User: The target is a BLUF domain-containing protein from Pseudomonadota: MPIRAVVYTSEAAADIAASRLGQTGGRLCGIVDDAARFNRDAGVTGVLLFDGARFVQYMEGPDDGLQVAYSRVLGASSHSGLIELQRGRVGQRRLPFWPMHWLPVEPTELRRVAGADWTGFVQREGTAAPTTTATGMELLRALVEPYTASPSTESP

The starting minibinder is: MIELVKRLISRLDATFMGAFQGYLEFRRRSKSERAKRRRKRALIRALREWMETREILKAILEELERQQ

Where do they meet?

Model: Two binder helices lie across the target's strand residues F50, W102 and P104, a largely nonpolar patch flanked by target Y147 and the acidic D33, E106 and E109. All structures and outcomes here are computed predictions, with nothing measured in a lab.

User: Binder F20 rests on target F50, D51, W102 and P104, while binder Q21 touches target L21 and hydrogen-bonds to the backbone of target A18. Is F20L+Q21H bad news for predicted binding?

Model: Yes, predicted binding suffers badly. The mutant has no reliable placement, and losing either the ring or the hydrogen bond could contribute.

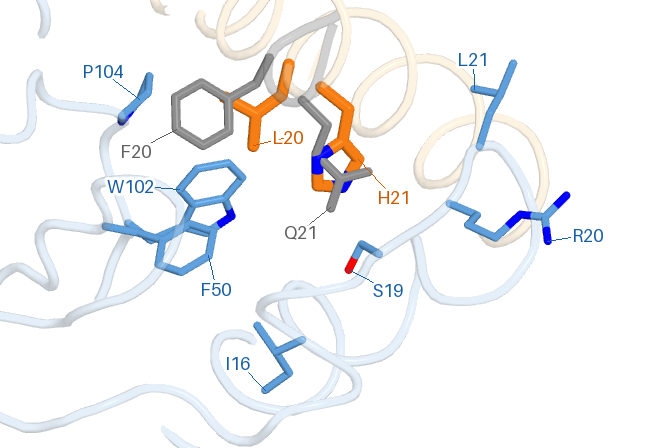
F20L+Q21H near target F50, W102 and P104, with old side chains gray, new ones orange and target residues blue. Only one of the repeated predictions is pictured each time, with dashes for its possible hydrogen bonds; a bond that most other predictions lack is treated as absent in the text.

User: Binder L47 touches target P104 and Y147, R48 leans on that same tyrosine, and E55 has no steady partner. With F20N+L47I+R48N+E55K, should we expect improvement?

Model: No, expect a steep decline. No dependable complex emerges. Polar asparagine seems ill suited to F20's nonpolar surroundings, though the other edits may share the blame.

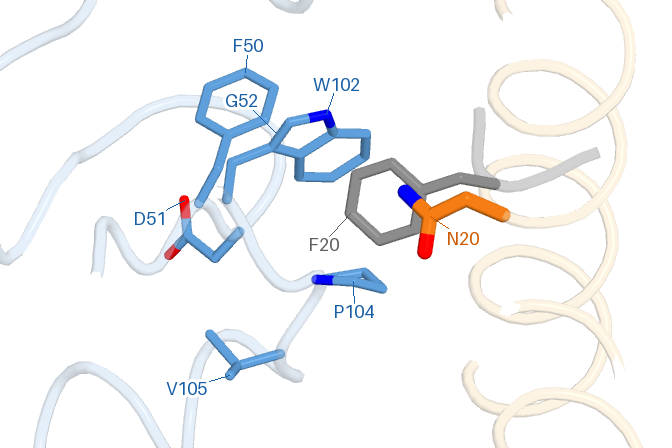
F20N by target F50, W102 and P104.

User: Binder K40 forms salt bridges with target E106 and E109. Would K40N+L47M, which also replaces the leucine on target P104, be expected to raise or lower binding?

Model: Lower it, the predictions say, and the docking becomes uncertain. Asparagine lacks lysine's charge and reach, but methionine's effect can't be separated out.

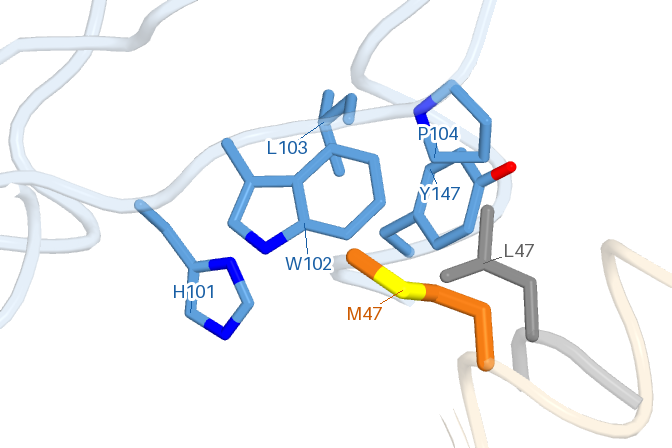
L47M by target P104 and Y147.

User: Binder I44 sits against target Y147. Is F20L+I44L, which also removes the ring beside target W102, bad news?

Model: Yes, predicted binding suffers, with no trustworthy pose. Both edits stay hydrophobic, so shape may matter as well as greasiness.

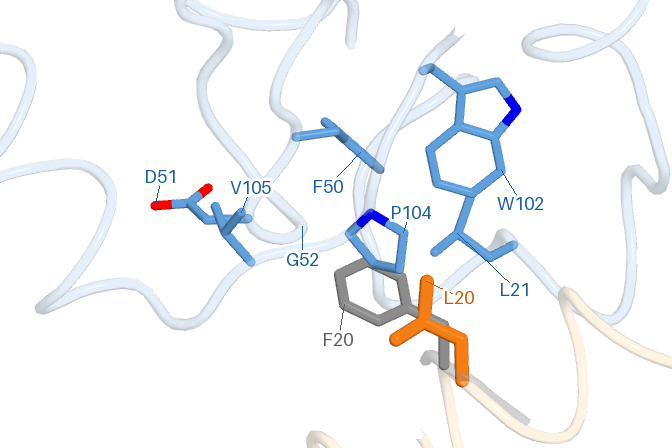
F20L by target F50, W102 and P104.

User: Binder M17 contacts target L28 and W102. If we introduced M17F+K40R, also changing the lysine between the target's glutamates, should we expect the binder to improve?

Model: No, expect a decline. The positive charge survives, yet the placement is unclear, leaving no contacts to show which edit is responsible.

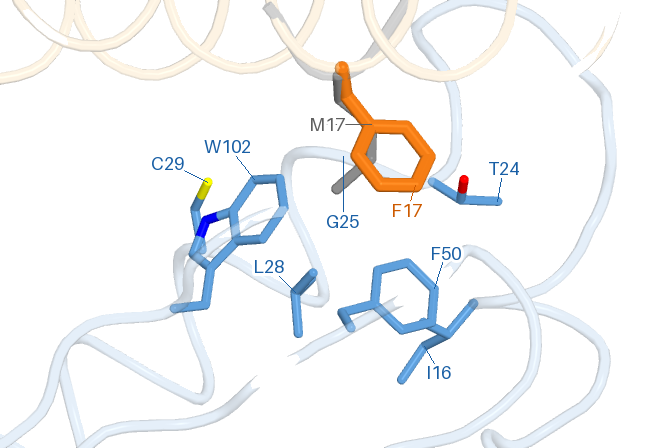
M17F by target L28, F50 and W102.

User: Binder E62 only grazes target R40. Would F20I+E62W, again replacing the ring on target F50 and W102, be expected to raise or lower binding?

Model: Neither; predicted binding is about unchanged. I20 keeps target W102 and P104 but loses F50 and D51, while W62 meets target R37 and binder I44 gains target P146. Binder F16 loses target W102 and binder K40 loses target E106, so gains and losses may cancel. The starting design remains the running best.

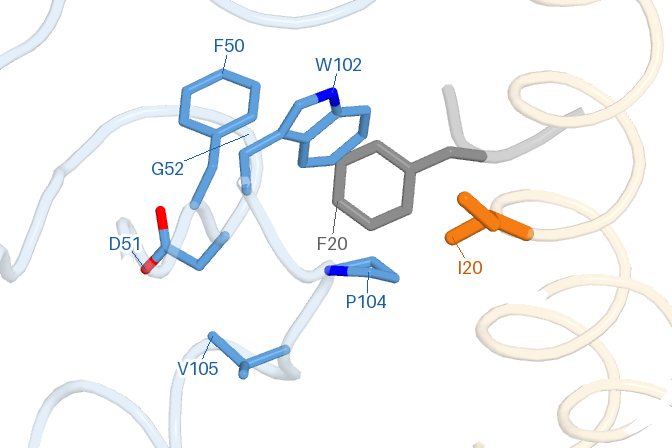
F20I by target F50, W102 and P104.

User: Binder S10 has no steady partner, and D13 touches target C29 near the like-charged D33. Is S10E+D13L+F20I+I44V, which also shortens the side chain on target Y147, bad news?

Model: Yes, predicted binding falls sharply, and no convincing pose remains. F20I was tolerated alongside E62W, so the other edits or their combination are suspect.

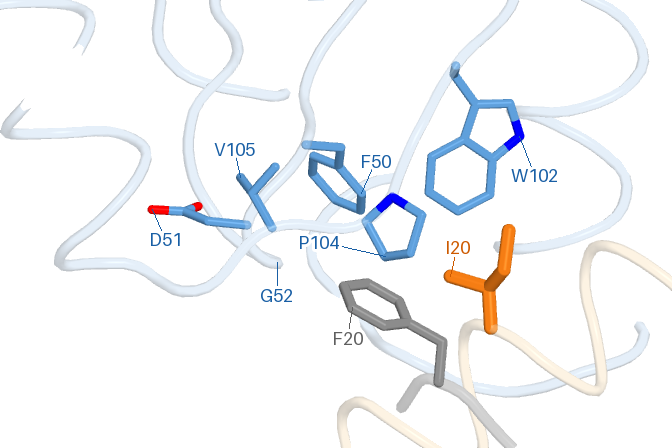
F20I by target D51, W102 and P104.

User: Binder W50 lies on target H101 and W102, and binder R48 on target Y147. Should we expect improvement from R48Y+W50Y?

Model: Yes, a large improvement is expected, and this becomes the running best. Y48 nestles against target P146 and Y147 and hydrogen-bonds to the P146 backbone, while Y50 merely brushes target C29 and W102. The new anchor may help, as may shedding tryptophan's bulk; neither edit is tested alone.

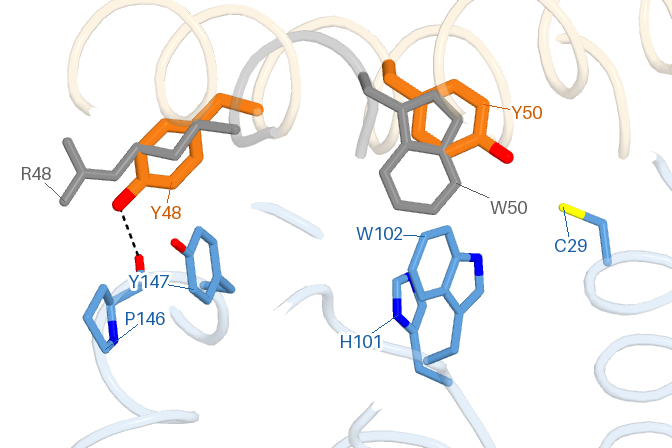
R48Y+W50Y by target H101, W102, P146 and Y147.

User: Binder D13 touches target C29, and R54 pairs with target D33. Binder A14 skims target T24 and G25, and Y50 skims target C29 and W102. Would D13L+A14L+Y50F+R54K be predicted to raise or lower binding?

Model: Lower it greatly, by the predictions. With no reliable pose, I can only suggest that the leucines crowd the target or that lysine substitutes poorly for arginine.

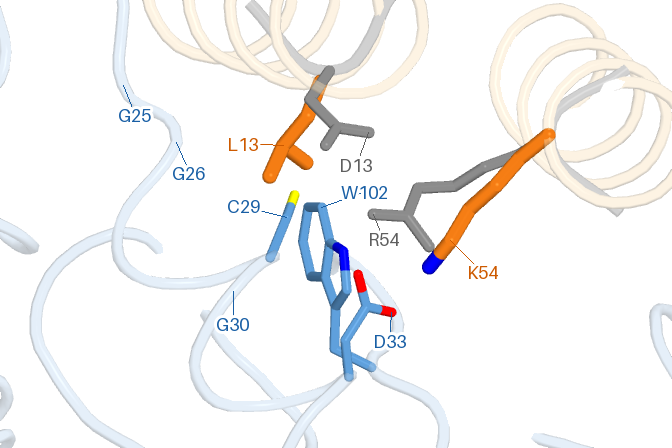
R54K and D13L by target C29 and D33, overlaid on the earlier design's pose.

User: Is D13N+R54Y, changing those same partners of target C29 and D33, bad news?

Model: Yes, predicted binding suffers heavily and the docking is unresolved. Tyrosine cannot form R54's salt bridge, a plausible cost, although D13N may also matter.

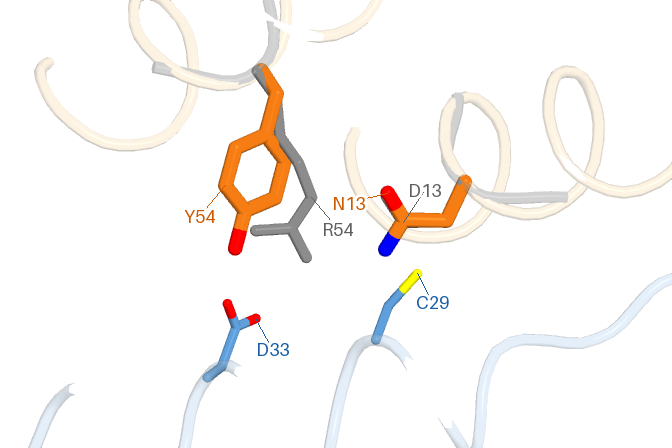
R54Y+D13N by target C29 and D33, overlaid on the earlier design's pose.

User: Binder Y23 hydrogen-bonds to target E106, and binder L47 contacts target P104 and Y147. Should we expect Y23F+L47V to improve the running best?

Model: No, expect a decline. Both keep their neighbors, but F23 lacks the hydroxyl for that hydrogen bond. Binder Y48 also loses its backbone bond to target P146 and now touches P151. Those lost bonds may explain the drop.

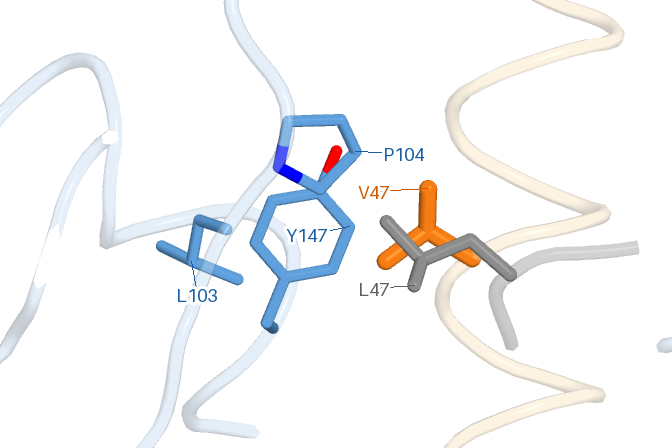
L47V by target L103, P104 and Y147.

User: Binder M17 touches target W102, and M51 touches target H101 and Y147. Would M17L+M51S be expected to raise or lower binding?

Model: It is expected to lower it substantially. L17 keeps target W102 and adds G25, but S51 hardly reaches target H101, and binder Y48 slides from target P146 to S150 and P151. The small serine may leave a gap in the nonpolar packing.

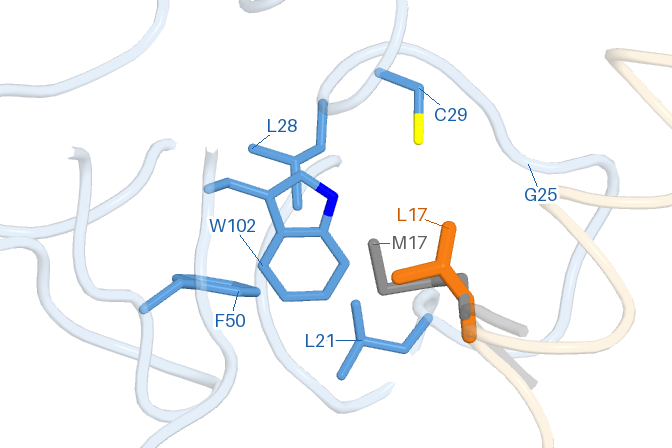
M17L by target G25 and W102.

User: Binder R27 forms a salt bridge with target E106. Binder K58 forms one with target D33, though near the positive R37. Is R27M+K58A bad news?

Model: Yes, predicted binding drops steeply. Both bridges vanish, the binder shifts, and its Y48 lets go of target P146. These charges may help hold the helices in position.

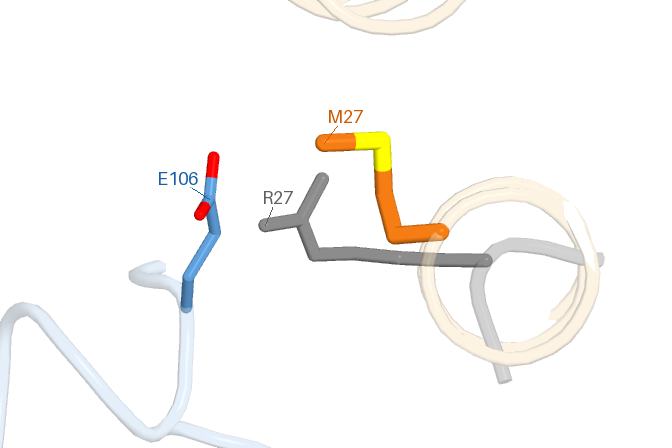
R27M by target E106.

User: Binder G18 has no steady partner, L47 sits on target P104 and Y147, Y50 grazes target W102, and K58 pairs with target D33. Should we expect improvement from G18S+L47W+Y50E+K58L?

Model: No, expect a severe decline, with no credible placement. Putting an acid beside a nonpolar patch and removing a salt bridge could both hurt; tryptophan's own effect is hidden.

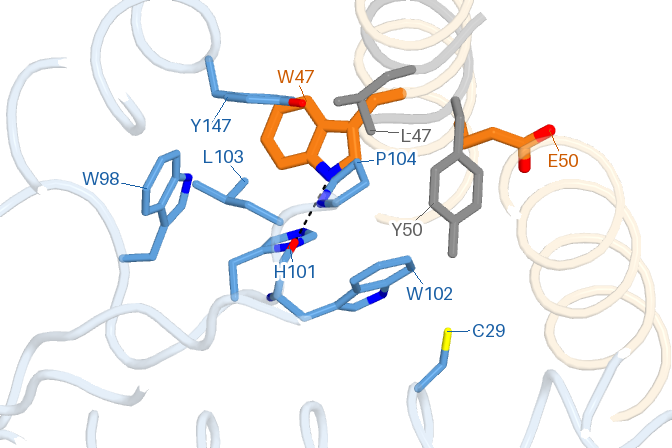
L47W and Y50E by target C29, W102, P104 and Y147.

User: Binder M17 touches target W102, L47 touches target P104 and Y147, Y48 holds target P146 and Y147, and E52 lacks a steady partner. Would M17F+L47W+Y48R+E52R be predicted to raise or lower binding?

Model: Raise it, the predictions say, making this the running best. In a shifted pose, F17 meets target A18, Q23, T24, G25, F50 and W102. W47 spreads over target W98, H101, L103, P104 and Y147 and hydrogen-bonds to the W102 backbone. R48 keeps the bond to target P146 and pairs with E154, while R52 touches target P151.

The larger rings plausibly fill space better. Both appeared in earlier mutants that fared worse, so context seems to matter, and no single edit earns the credit.

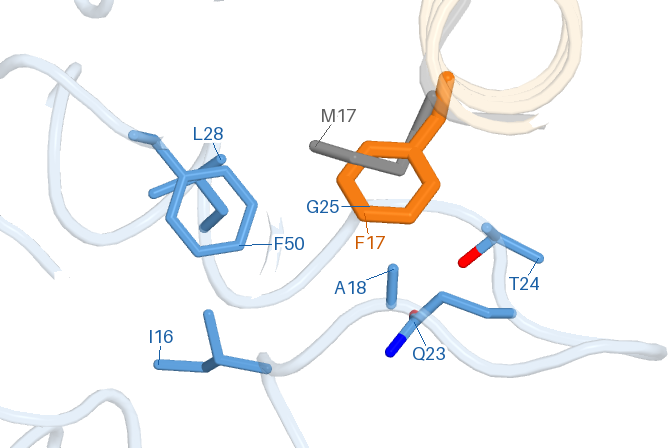
M17F by target A18, Q23, T24, G25 and F50.

User: Binder F17 now lies between target T24 and W102. Binder D13 touches target C29, I44 touches target P146 and Y147, and K58 pairs with target D33. Is D13T+F17W+I44V+K58Y bad news?

Model: Yes, predicted binding suffers greatly, and no pose is dependable. Tryptophan may overfill the space, though a salt bridge is sacrificed too.

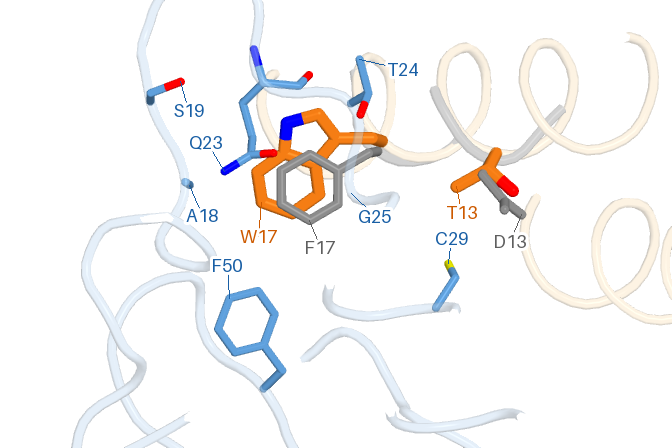
F17W and D13T by target T24, G25, C29 and F50, overlaid on the earlier design's pose.

User: Binder Q21 now only skims the target loop around A18, and binder K40 pairs with target E109. Should we expect Q21F+K40L to improve things?

Model: No, expect a large decline. F21 gains target A18 and F50, but L40 cannot pair with target E109, and binder R48 loses target E154. The added packing apparently fails to make up for those salt bridges.

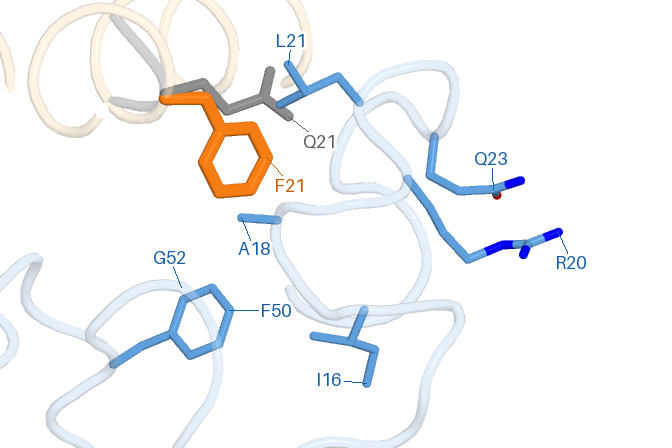
Q21F by target A18 and F50.

User: Binder R27 engages target E106 and T108, and R48 holds target P146, Y147 and E154. Binder Q21 and E49 graze target A18 and P151, respectively. Would Q21F+R27E+R48V+E49K be expected to raise or lower binding?

Model: Neither; it is predicted to leave binding about unchanged, so the running best stands. F21 meets target F50, V48 touches target S150, K49 has no steady partner, and E27 faces the like-charged target E106. The contacts don't explain why losing both arginines costs so little.

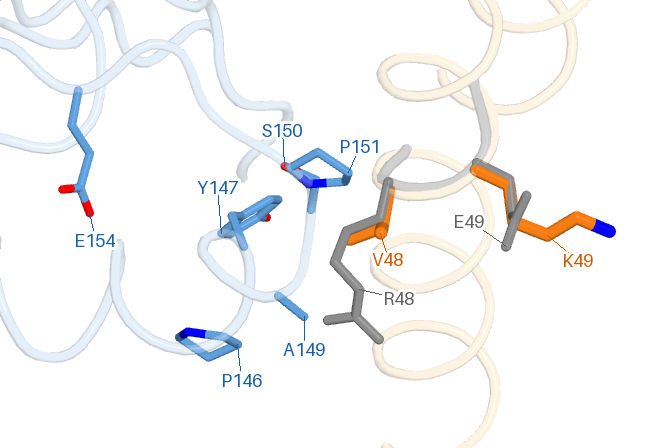
R48V and E49K by target Y147, S150, P151 and E154.

User: Binder G18 has no steady contact, and Q21 skims the target loop. Is G18A+Q21M bad news?

Model: No, it's predicted to be neutral, and the running best stays. The new alanine finds no steady partner, while M21 rests on target A18 and Q23. Extra contact at this edge seems to add little.

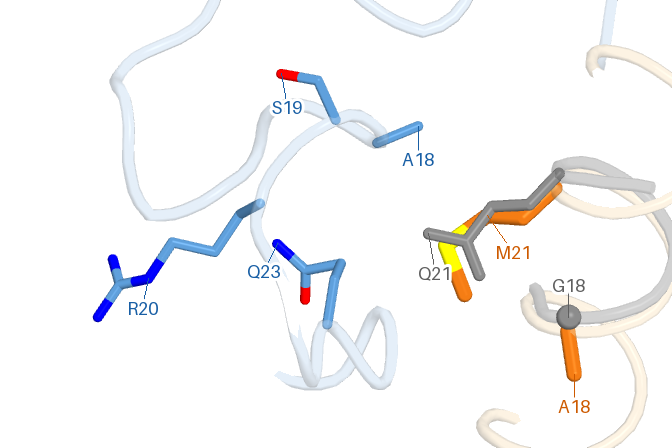
Q21M and G18A by target A18, S19, R20 and Q23.

User: Which design comes out best overall?

Model: The one carrying M17F+L47W+W50Y+E52R, with position 48 back at arginine. Its modelled interface is confident, and it is predicted to bind far better than the start.

Its sequence is: MIELVKRLISRLDATFFGAFQGYLEFRRRSKSERAKRRRKRALIRAWREYMRTREILKAILEELERQQ

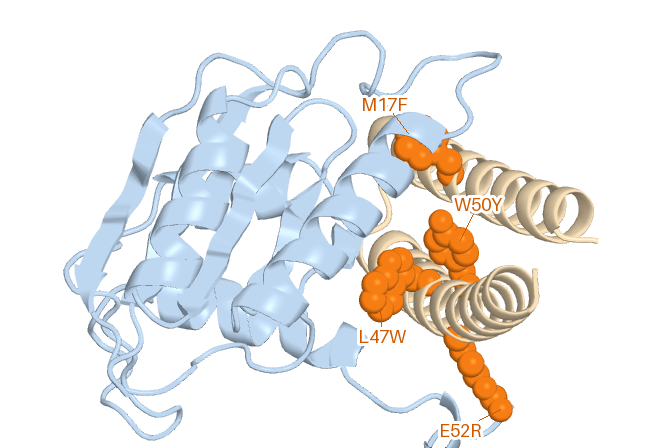
The final complex, with the target pale blue, the binder pale orange and side chains differing from the start as orange spheres.

User: What does this target want from a binder?

Model: The predictions favor an aromatic center: binder F16, F17 and F20 around target W102, and binder W47 across target H101 through P104, offering a backbone hydrogen bond. Nonpolar binder I44 and M51 pack alongside, against target Y147 and H101. Binder position 50 is tyrosine in both improved designs, despite making little contact.

Around that center, they favor positive side chains: binder K40 facing target E109, and binder R54 and K58 facing target D33. Binder R27 and R48 also form salt bridges, but look replaceable in at least one combination.

They argue against small polar residues at binder positions 20 and 51, an acid at 50, and stripping the charge from 40, 54 or 58. Every mutant that changed binder D13 also fared badly. Since edits always came in groups, these preferences remain inferences.